Editing a minibinder against 8-amino-7-oxononanoate synthase

A phenylalanine on a surface loop marked the site on our target, 8-amino-7-oxononanoate synthase from Staphylococcus aureus. Every structure and binding outcome here was computed rather than measured.

The target sequence was: MYFIKRNIEKLINADDRRTKLNSLSKYFNQKLKALNVNYNSSNSPIKFIEFDDIEAAENIHQTLLKHHVFTSYLRYPTVTKPMLRISLSYFHTEQDIDRLFEILHQED

The 64-residue minibinder began as: SEQERLMERYGAVYRRLHEIYEAGDLEGNPAEVNRLTNEAAEVYDEYAEKFGEDAALDLHYEFA

The two are predicted to dock like this:
């Protein structure tokens, strides 16, 4: 059922994918820096964002899942503040990141 | 080896995540996506700690 898409993805060179992922990670961090939230500043493709409001974190979590973003929601007792983890993949684009930050920015 | 076990765990996590993604069903499987994404983050961090950030990035790229 999914073999054509998987075969195309196998043809992509690993070095090109690594370079793209590093660029996306840096772009994501630039967008995070503009937000007034706690985040990890590393170049890790797995990002986290802390929230003060549980309901805001839950609403954003559900919205990100609707937009096909690999994301997890953590809360007490695993973490002290509600948190989202977001995993970047090589097939993401800067437009996908922009859309994600529009969602984050719309939560009050 | 410990390295091979972590690689196998990471691959298994993303294989399942991609199955859910290809089915268009992330919203329908929030608990499983939550568990898998958290496990991926944990394996990534352990791999980076033990084998270096460049190796962890290569691991992530291979499977994610």

That phenylalanine, target Phe70, was surrounded by binder Tyr14, Leu17, His18 and Tyr21 from the first helix and Leu26 from the following loop. The second helix lay along the target's strands near Ser72 and Arg85, and the third met target Arg18, Leu21 and Pro45. This design was the current lead at the outset.

The first variant put tryptophan in place of binder Tyr61, which rested against target Arg18 from the third helix. With this edit, affinity was predicted to decrease. The binder could not be placed reliably, so no contacts explained the loss.

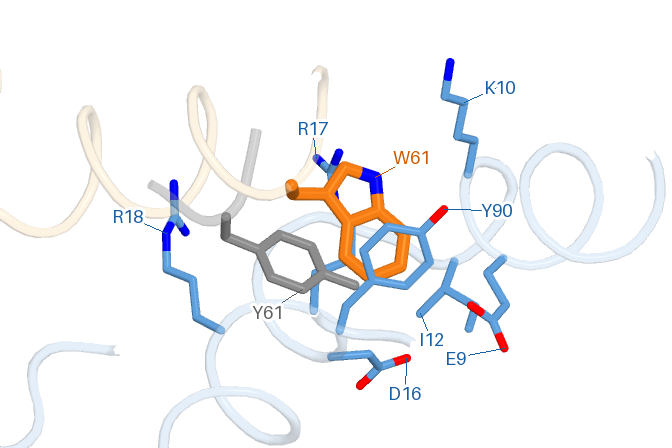
Tryptophan (orange) in place of binder Tyr61 (gray), with target residues including Arg17, Arg18 and Tyr90 in blue. Each close-up shows one of several predicted models, with close polar atoms joined by dashes; a bond that most other predictions lack is treated as absent in the text.

Next came serine in place of binder Ala41, a second-helix residue touching target Ile46 and Arg85. Under this edit, predicted binding was better, and the variant became the current lead. The serine stayed against Arg85 and hydrogen-bonded to target Ser72, while the binder shifted, gaining a salt bridge from its Asp45 to Arg85 and losing the bond from its Tyr14 to target Ser87. A small hydroxyl probably suited these polar neighbours.

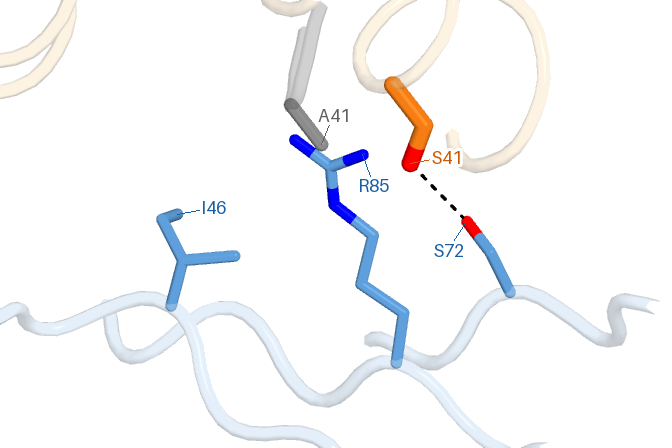
Serine in place of binder Ala41, with target Ile46, Ser72 and Arg85.

The binder then took glutamate in place of Leu17, which touched target Phe70, and methionine in place of Asn38, which hydrogen-bonded to target Ser72. On evaluation, it was predicted to bind far more weakly than the current lead. No dependable pose emerged; a charge beside the ring or the loss of a polar partner could have been responsible.

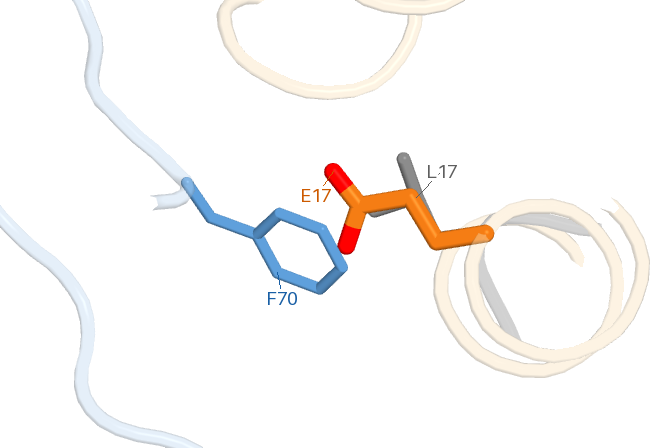
Glutamate in place of binder Leu17, laid onto the earlier pose, with target Phe70.

In the third helix, phenylalanine went in place of binder Leu57, which leaned on target Pro45. What this did, basically, was reduce predicted binding. The ring met target Ser44 instead, perhaps fitting poorly against the proline, and a new bond from the backbone of binder Glu62 to target Arg17 did not compensate.

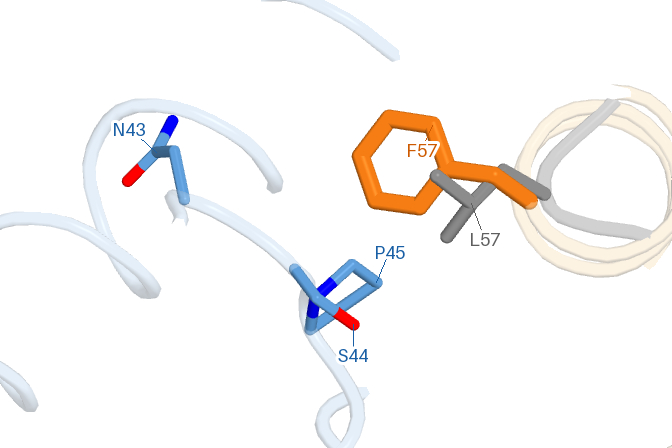
Phenylalanine in place of binder Leu57, with target Asn43, Ser44 and Pro45.

Another variant had tyrosine in place of binder His18, then against target Tyr90 and Phe91, and aspartate in place of binder Glu27, which grazed target Lys66. These edits were expected to raise affinity, and both joined the current lead. The tyrosine kept only Phe91, and the aspartate brushed target His68, so the contacts offered little explanation.

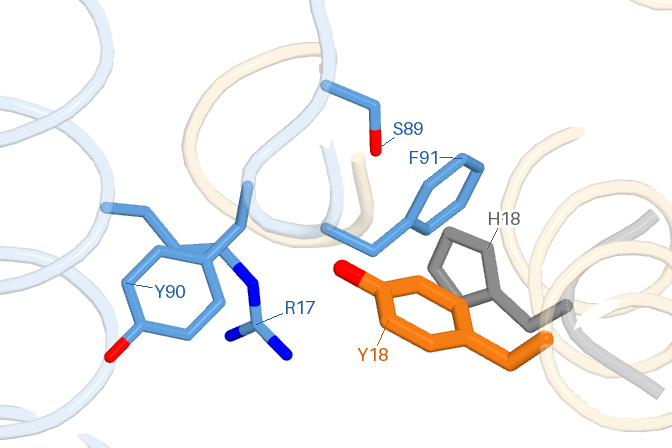
Tyrosine in place of binder His18, with target Tyr90 and Phe91.

Then came isoleucine in place of binder Thr37, which bonded to the backbone of target Thr71, and asparagine in place of binder Tyr61, which touched target Arg18, Leu21 and Pro45 and bonded to Asn22. With this pair, affinity was predicted to increase greatly, making a new current lead. Ile37 lay against target Phe70, Thr71 and Ser72, while Asn61 bonded to the backbone of target Arg17 and touched Leu21 and Tyr90. The binder moved, bringing its Tyr14 and Tyr18 onto Phe70, restoring the bond to target Ser87 and leaving target Phe91. Better enclosure of Phe70 plausibly helped, though neither edit was tested alone.

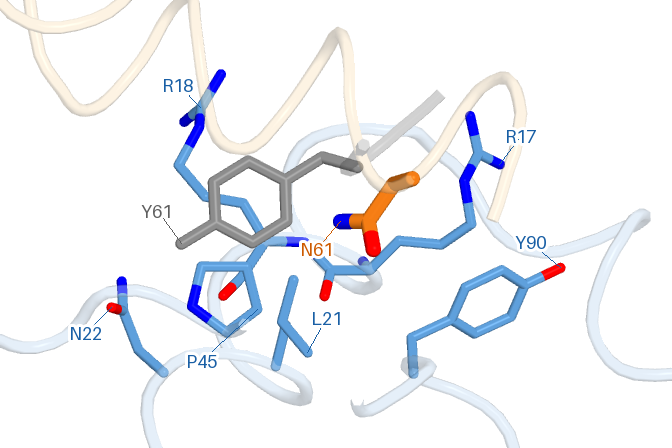
Asparagine in place of binder Tyr61, with target Arg17, Arg18, Leu21 and Tyr90.

The next variant carried isoleucine in place of binder Leu26, which touched target His68 and Phe70, and methionine in place of binder Ile37, which covered target Phe70 through Ser72. Under these edits, modelled binding was worse. Ile26 met target Leu65 instead, and Met37 extended to target Arg85, Ile86 and Ser87. That added reach apparently could not offset the loop's departure from Phe70 or the lost bond between binder Asn34 and the backbone of target Tyr73.

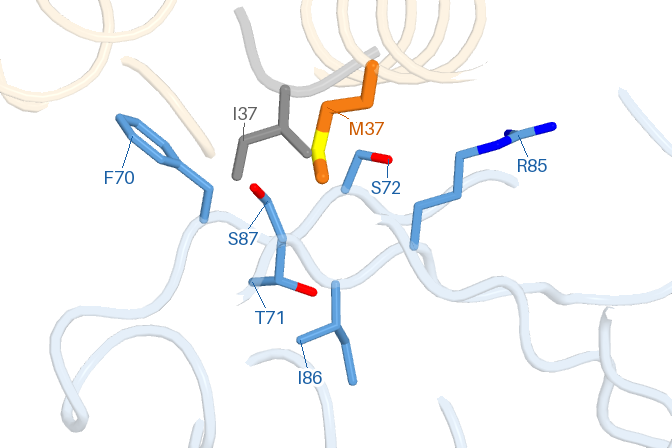
Methionine in place of binder Ile37, with target Phe70, Ser72, Arg85 and Ser87.

The binder's second helix then received histidine in place of Asn34, which bonded to target His61 and the Tyr73 backbone, and tyrosine in place of Asn38, which bonded to target Ser72 and Arg85. Once evaluated, this binder was predicted to hold far more weakly than the current lead. Those hydrogen bonds vanished, leaving His34 against target Leu74 and Tyr38 against Arg85. The rings probably could not reproduce the bonding geometry of the compact amides.

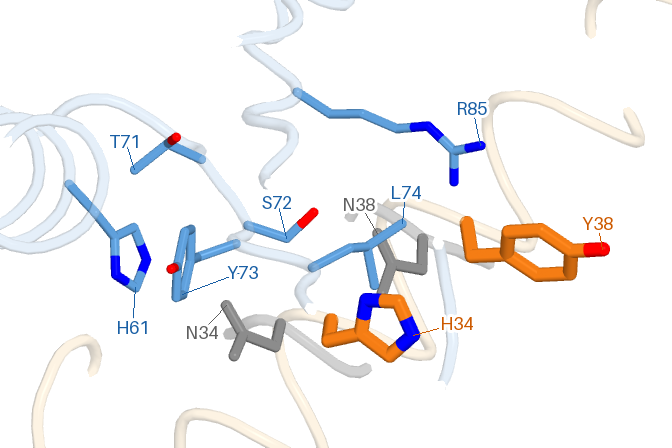
Histidine and tyrosine in place of binder Asn34 and Asn38, with target His61, Ser72, Tyr73, Leu74 and Arg85.

In the loop, tryptophan went in place of binder Leu26, the neighbour of target His68 and Phe70. What it did was cut predicted binding sharply. Like isoleucine, it met target Leu65 instead; binder Leu17 also lost Phe70, and binder Asn34 lost its bond to target Tyr73. Leucine's shape seemed to matter more than hydrophobicity alone.

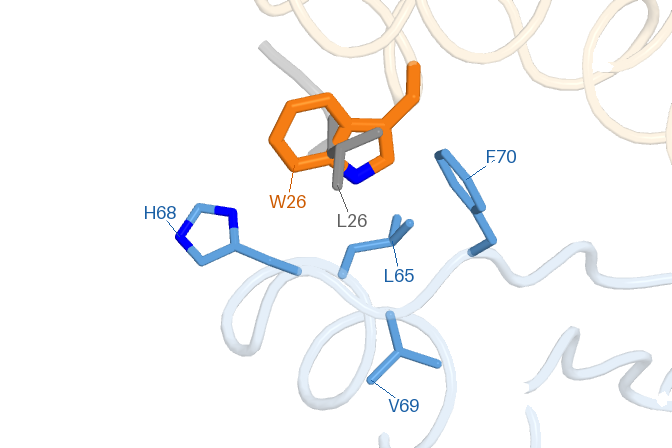
Tryptophan in place of binder Leu26, with target Leu65, His68 and Phe70.

Next were arginine in place of binder Tyr18, which touched target Arg6 and Phe70, and tyrosine in place of binder Asn61, which bonded to the backbone of target Arg17. These edits were expected to lower affinity greatly. In a shifted pose, the arginine bonded to target Tyr90, the new tyrosine bonded to target Asn22, and binder Tyr21 left target Phe70 for Phe91. Uncovering Phe70 may have outweighed the new bonds.

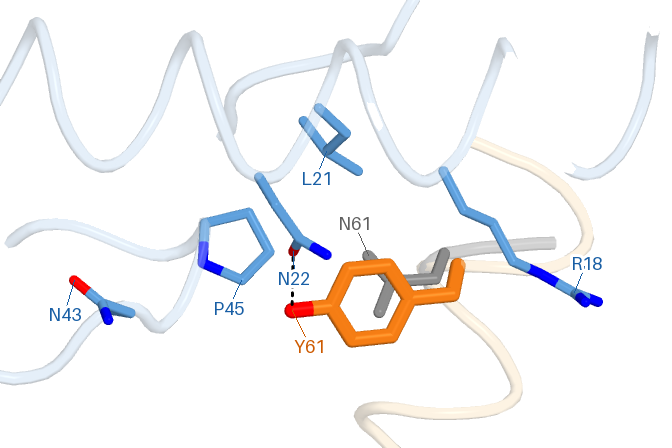
Tyrosine in place of binder Asn61, the old binder laid onto the new pose, with target Arg18, Leu21, Asn22 and Pro45.

The binder's first helix then took leucine in place of Tyr14 and phenylalanine in place of Tyr18. Both tyrosines touched target Phe70, and Tyr14 also bonded to target Ser87. With these edits, affinity was predicted to fall steeply. Neither replacement had a hydroxyl to offer, but without a trustworthy pose the cause remained uncertain.

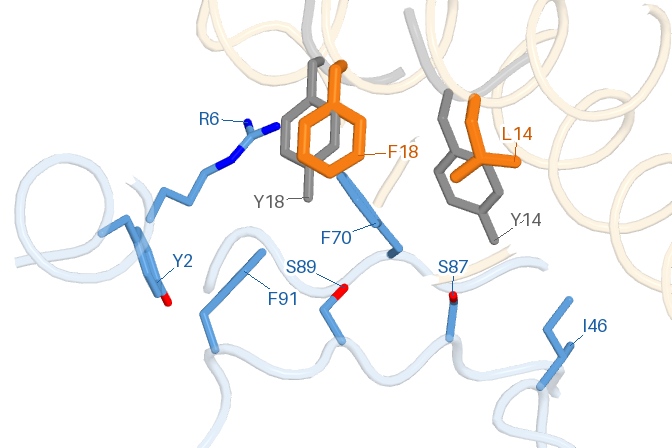
Leucine and phenylalanine in place of binder Tyr14 and Tyr18, with target Arg6, Phe70 and Ser87.

Another variant combined glutamate in place of binder Asp27, beside target Leu65 and Lys66, with tyrosine in place of binder Asn61, beside target Arg17, Leu21 and Tyr90. Under this pair, computed binding was far worse. The glutamate formed a salt bridge with target Arg99, and the tyrosine again bonded to target Asn22. The likely cost was a shift that took binder Tyr14 and Tyr18 off target Phe70.

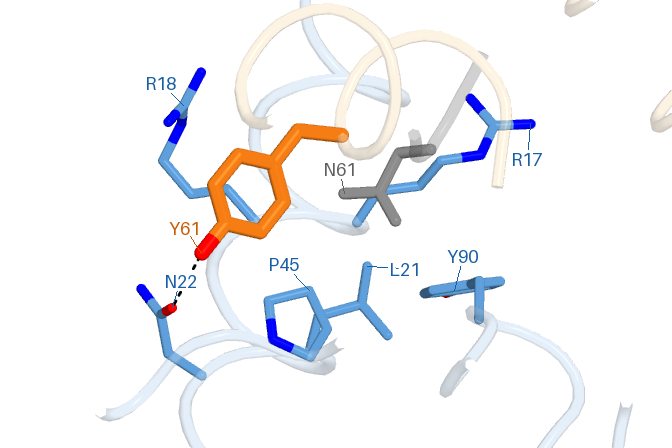
Tyrosine in place of binder Asn61, with target Arg17, Leu21, Asn22 and Tyr90.

Then serine went in place of binder Asp54, a third-helix residue lying against target Arg18. On evaluation, this binder was predicted to bind about as strongly as the current lead, which kept its aspartate. The serine only skimmed Arg18, suggesting that this contact contributed little.

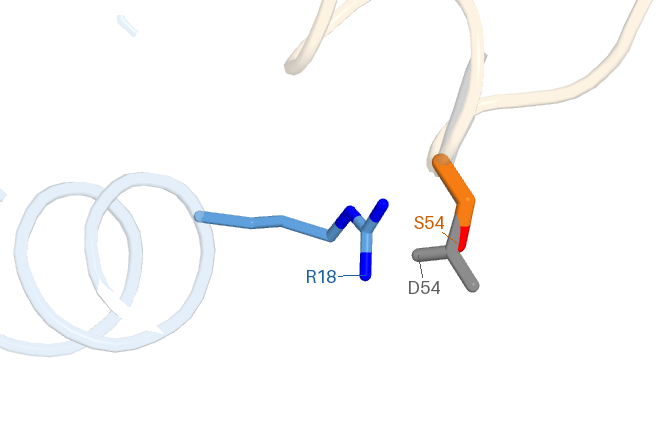
Serine in place of binder Asp54, with target Arg18.

Histidine in place of binder Tyr18, which touched target Arg6 and Phe70, was paired with tyrosine in place of binder Asn61, the partner of target Arg17. What these did, basically, was reduce predicted binding by a wide margin. The histidine met target Phe91, and the tyrosine bonded to target Asn22 and, through its own backbone, Arg17. Every return to Tyr61 had come with a shifted pose and loss of the bond from binder Tyr14 to target Ser87, which implicated that bulky ring without isolating it.

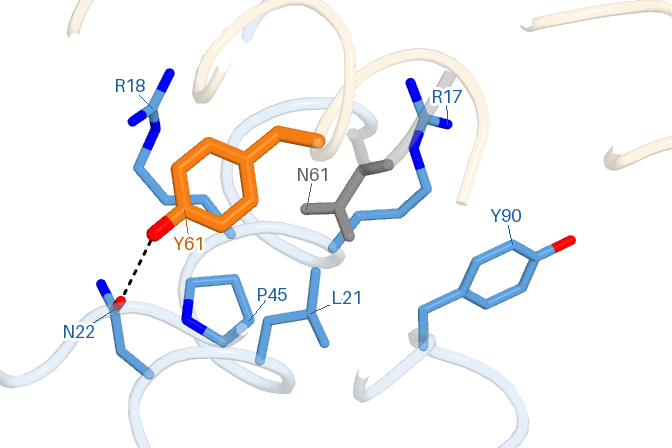
Tyrosine in place of binder Asn61, with target Arg17, Arg18, Asn22 and Pro45.

The binder next took serine in place of Asp27, which touched target Leu65 and Lys66, and aspartate in place of Tyr44, which reached target Ser44 and Pro45 from the second helix. The pair was expected to lower affinity substantially. Ser27 met target His68, and Asp44 formed a salt bridge with target Arg85. However, binder Tyr14, Leu17 and Tyr18 slid off target Phe70, probably a poor exchange.

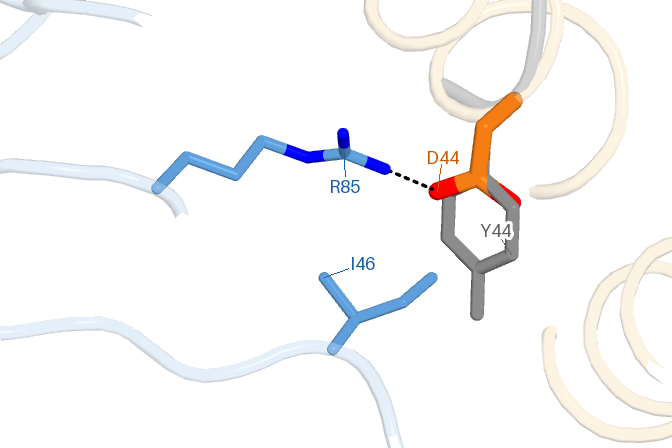
Aspartate in place of binder Tyr44, the old binder laid onto the new pose, with target Ile46 and Arg85.

Another variant placed asparagine in place of binder Tyr14, the partner of target Phe70 and Ser87, and threonine in place of binder Pro30, which lightly touched target His61, Gln62 and Leu65 from the second helix. With both edits, affinity was predicted to drop sharply. The threonine bonded to Gln62, but the asparagine made no lasting contact, presumably being too short.

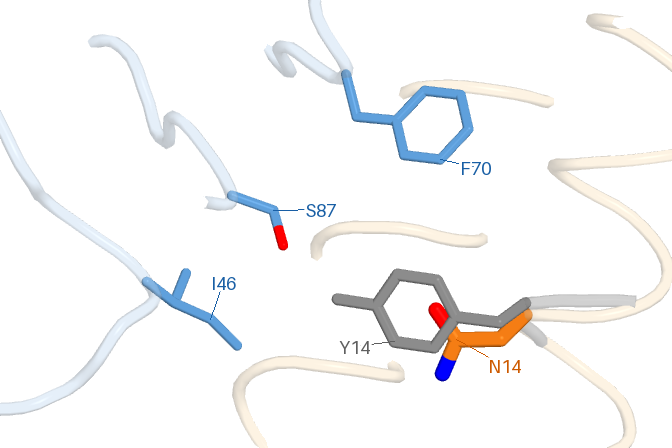
Asparagine in place of binder Tyr14, with target Ile46, Phe70 and Ser87.

Then came alanine in place of binder Leu17 and histidine in place of binder Tyr18, both of which lay against target Phe70. Under these edits, predicted binding was far worse. Neither new residue engaged the target consistently, suggesting that the smaller side chains left the ring poorly covered.

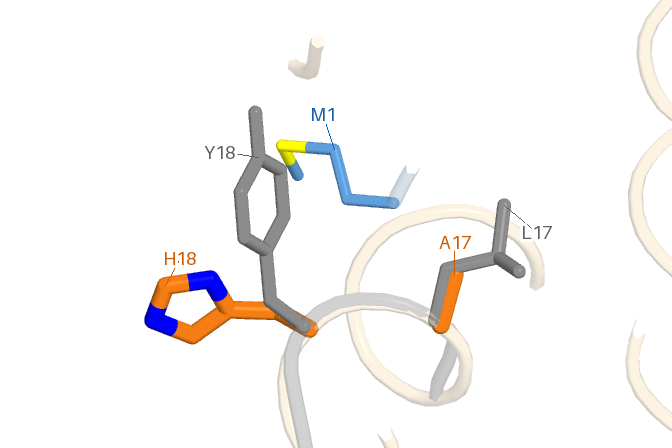
Alanine and histidine in place of binder Leu17 and Tyr18, the old binder laid onto the new pose, with target Met1.

The best design overall was therefore the one carrying Tyr18, Asp27, Ile37, Ser41 and Asn61. It was predicted to bind far better than the start, with a confidently modelled interface.

Its sequence was: SEQERLMERYGAVYRRLYEIYEAGDLDGNPAEVNRLINEASEVYDEYAEKFGEDAALDLHNEFA

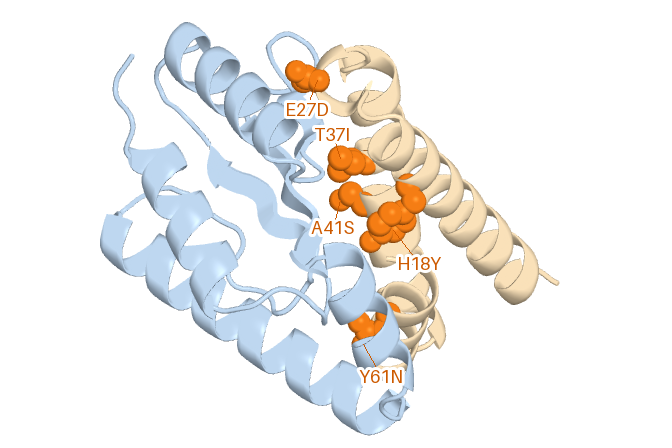
The final complex, with the target pale blue, the binder pale orange and side chains differing from the start as orange spheres.

Above all, the predictions favoured enclosing target Phe70 with aromatic and aliphatic side chains: binder Tyr14, Leu17, Tyr18, Tyr21, Leu26 and Ile37, with Tyr14 also bonding to target Ser87. Along the target's strands they favoured compact polar residues, namely binder Asn34, Asn38 and Ser41. Against target Pro45 the best design kept binder Tyr44 and Leu57, and beside target Arg17 it used the small amide of binder Asn61, while binder position 54 tolerated serine.

The things to avoid, judged partly from paired edits, were aromatic rings at binder positions 26, 34, 38, 57 and 61, shorter side chains at 14, 17 and 18, and new salt bridges gained at the price of uncovering target Phe70.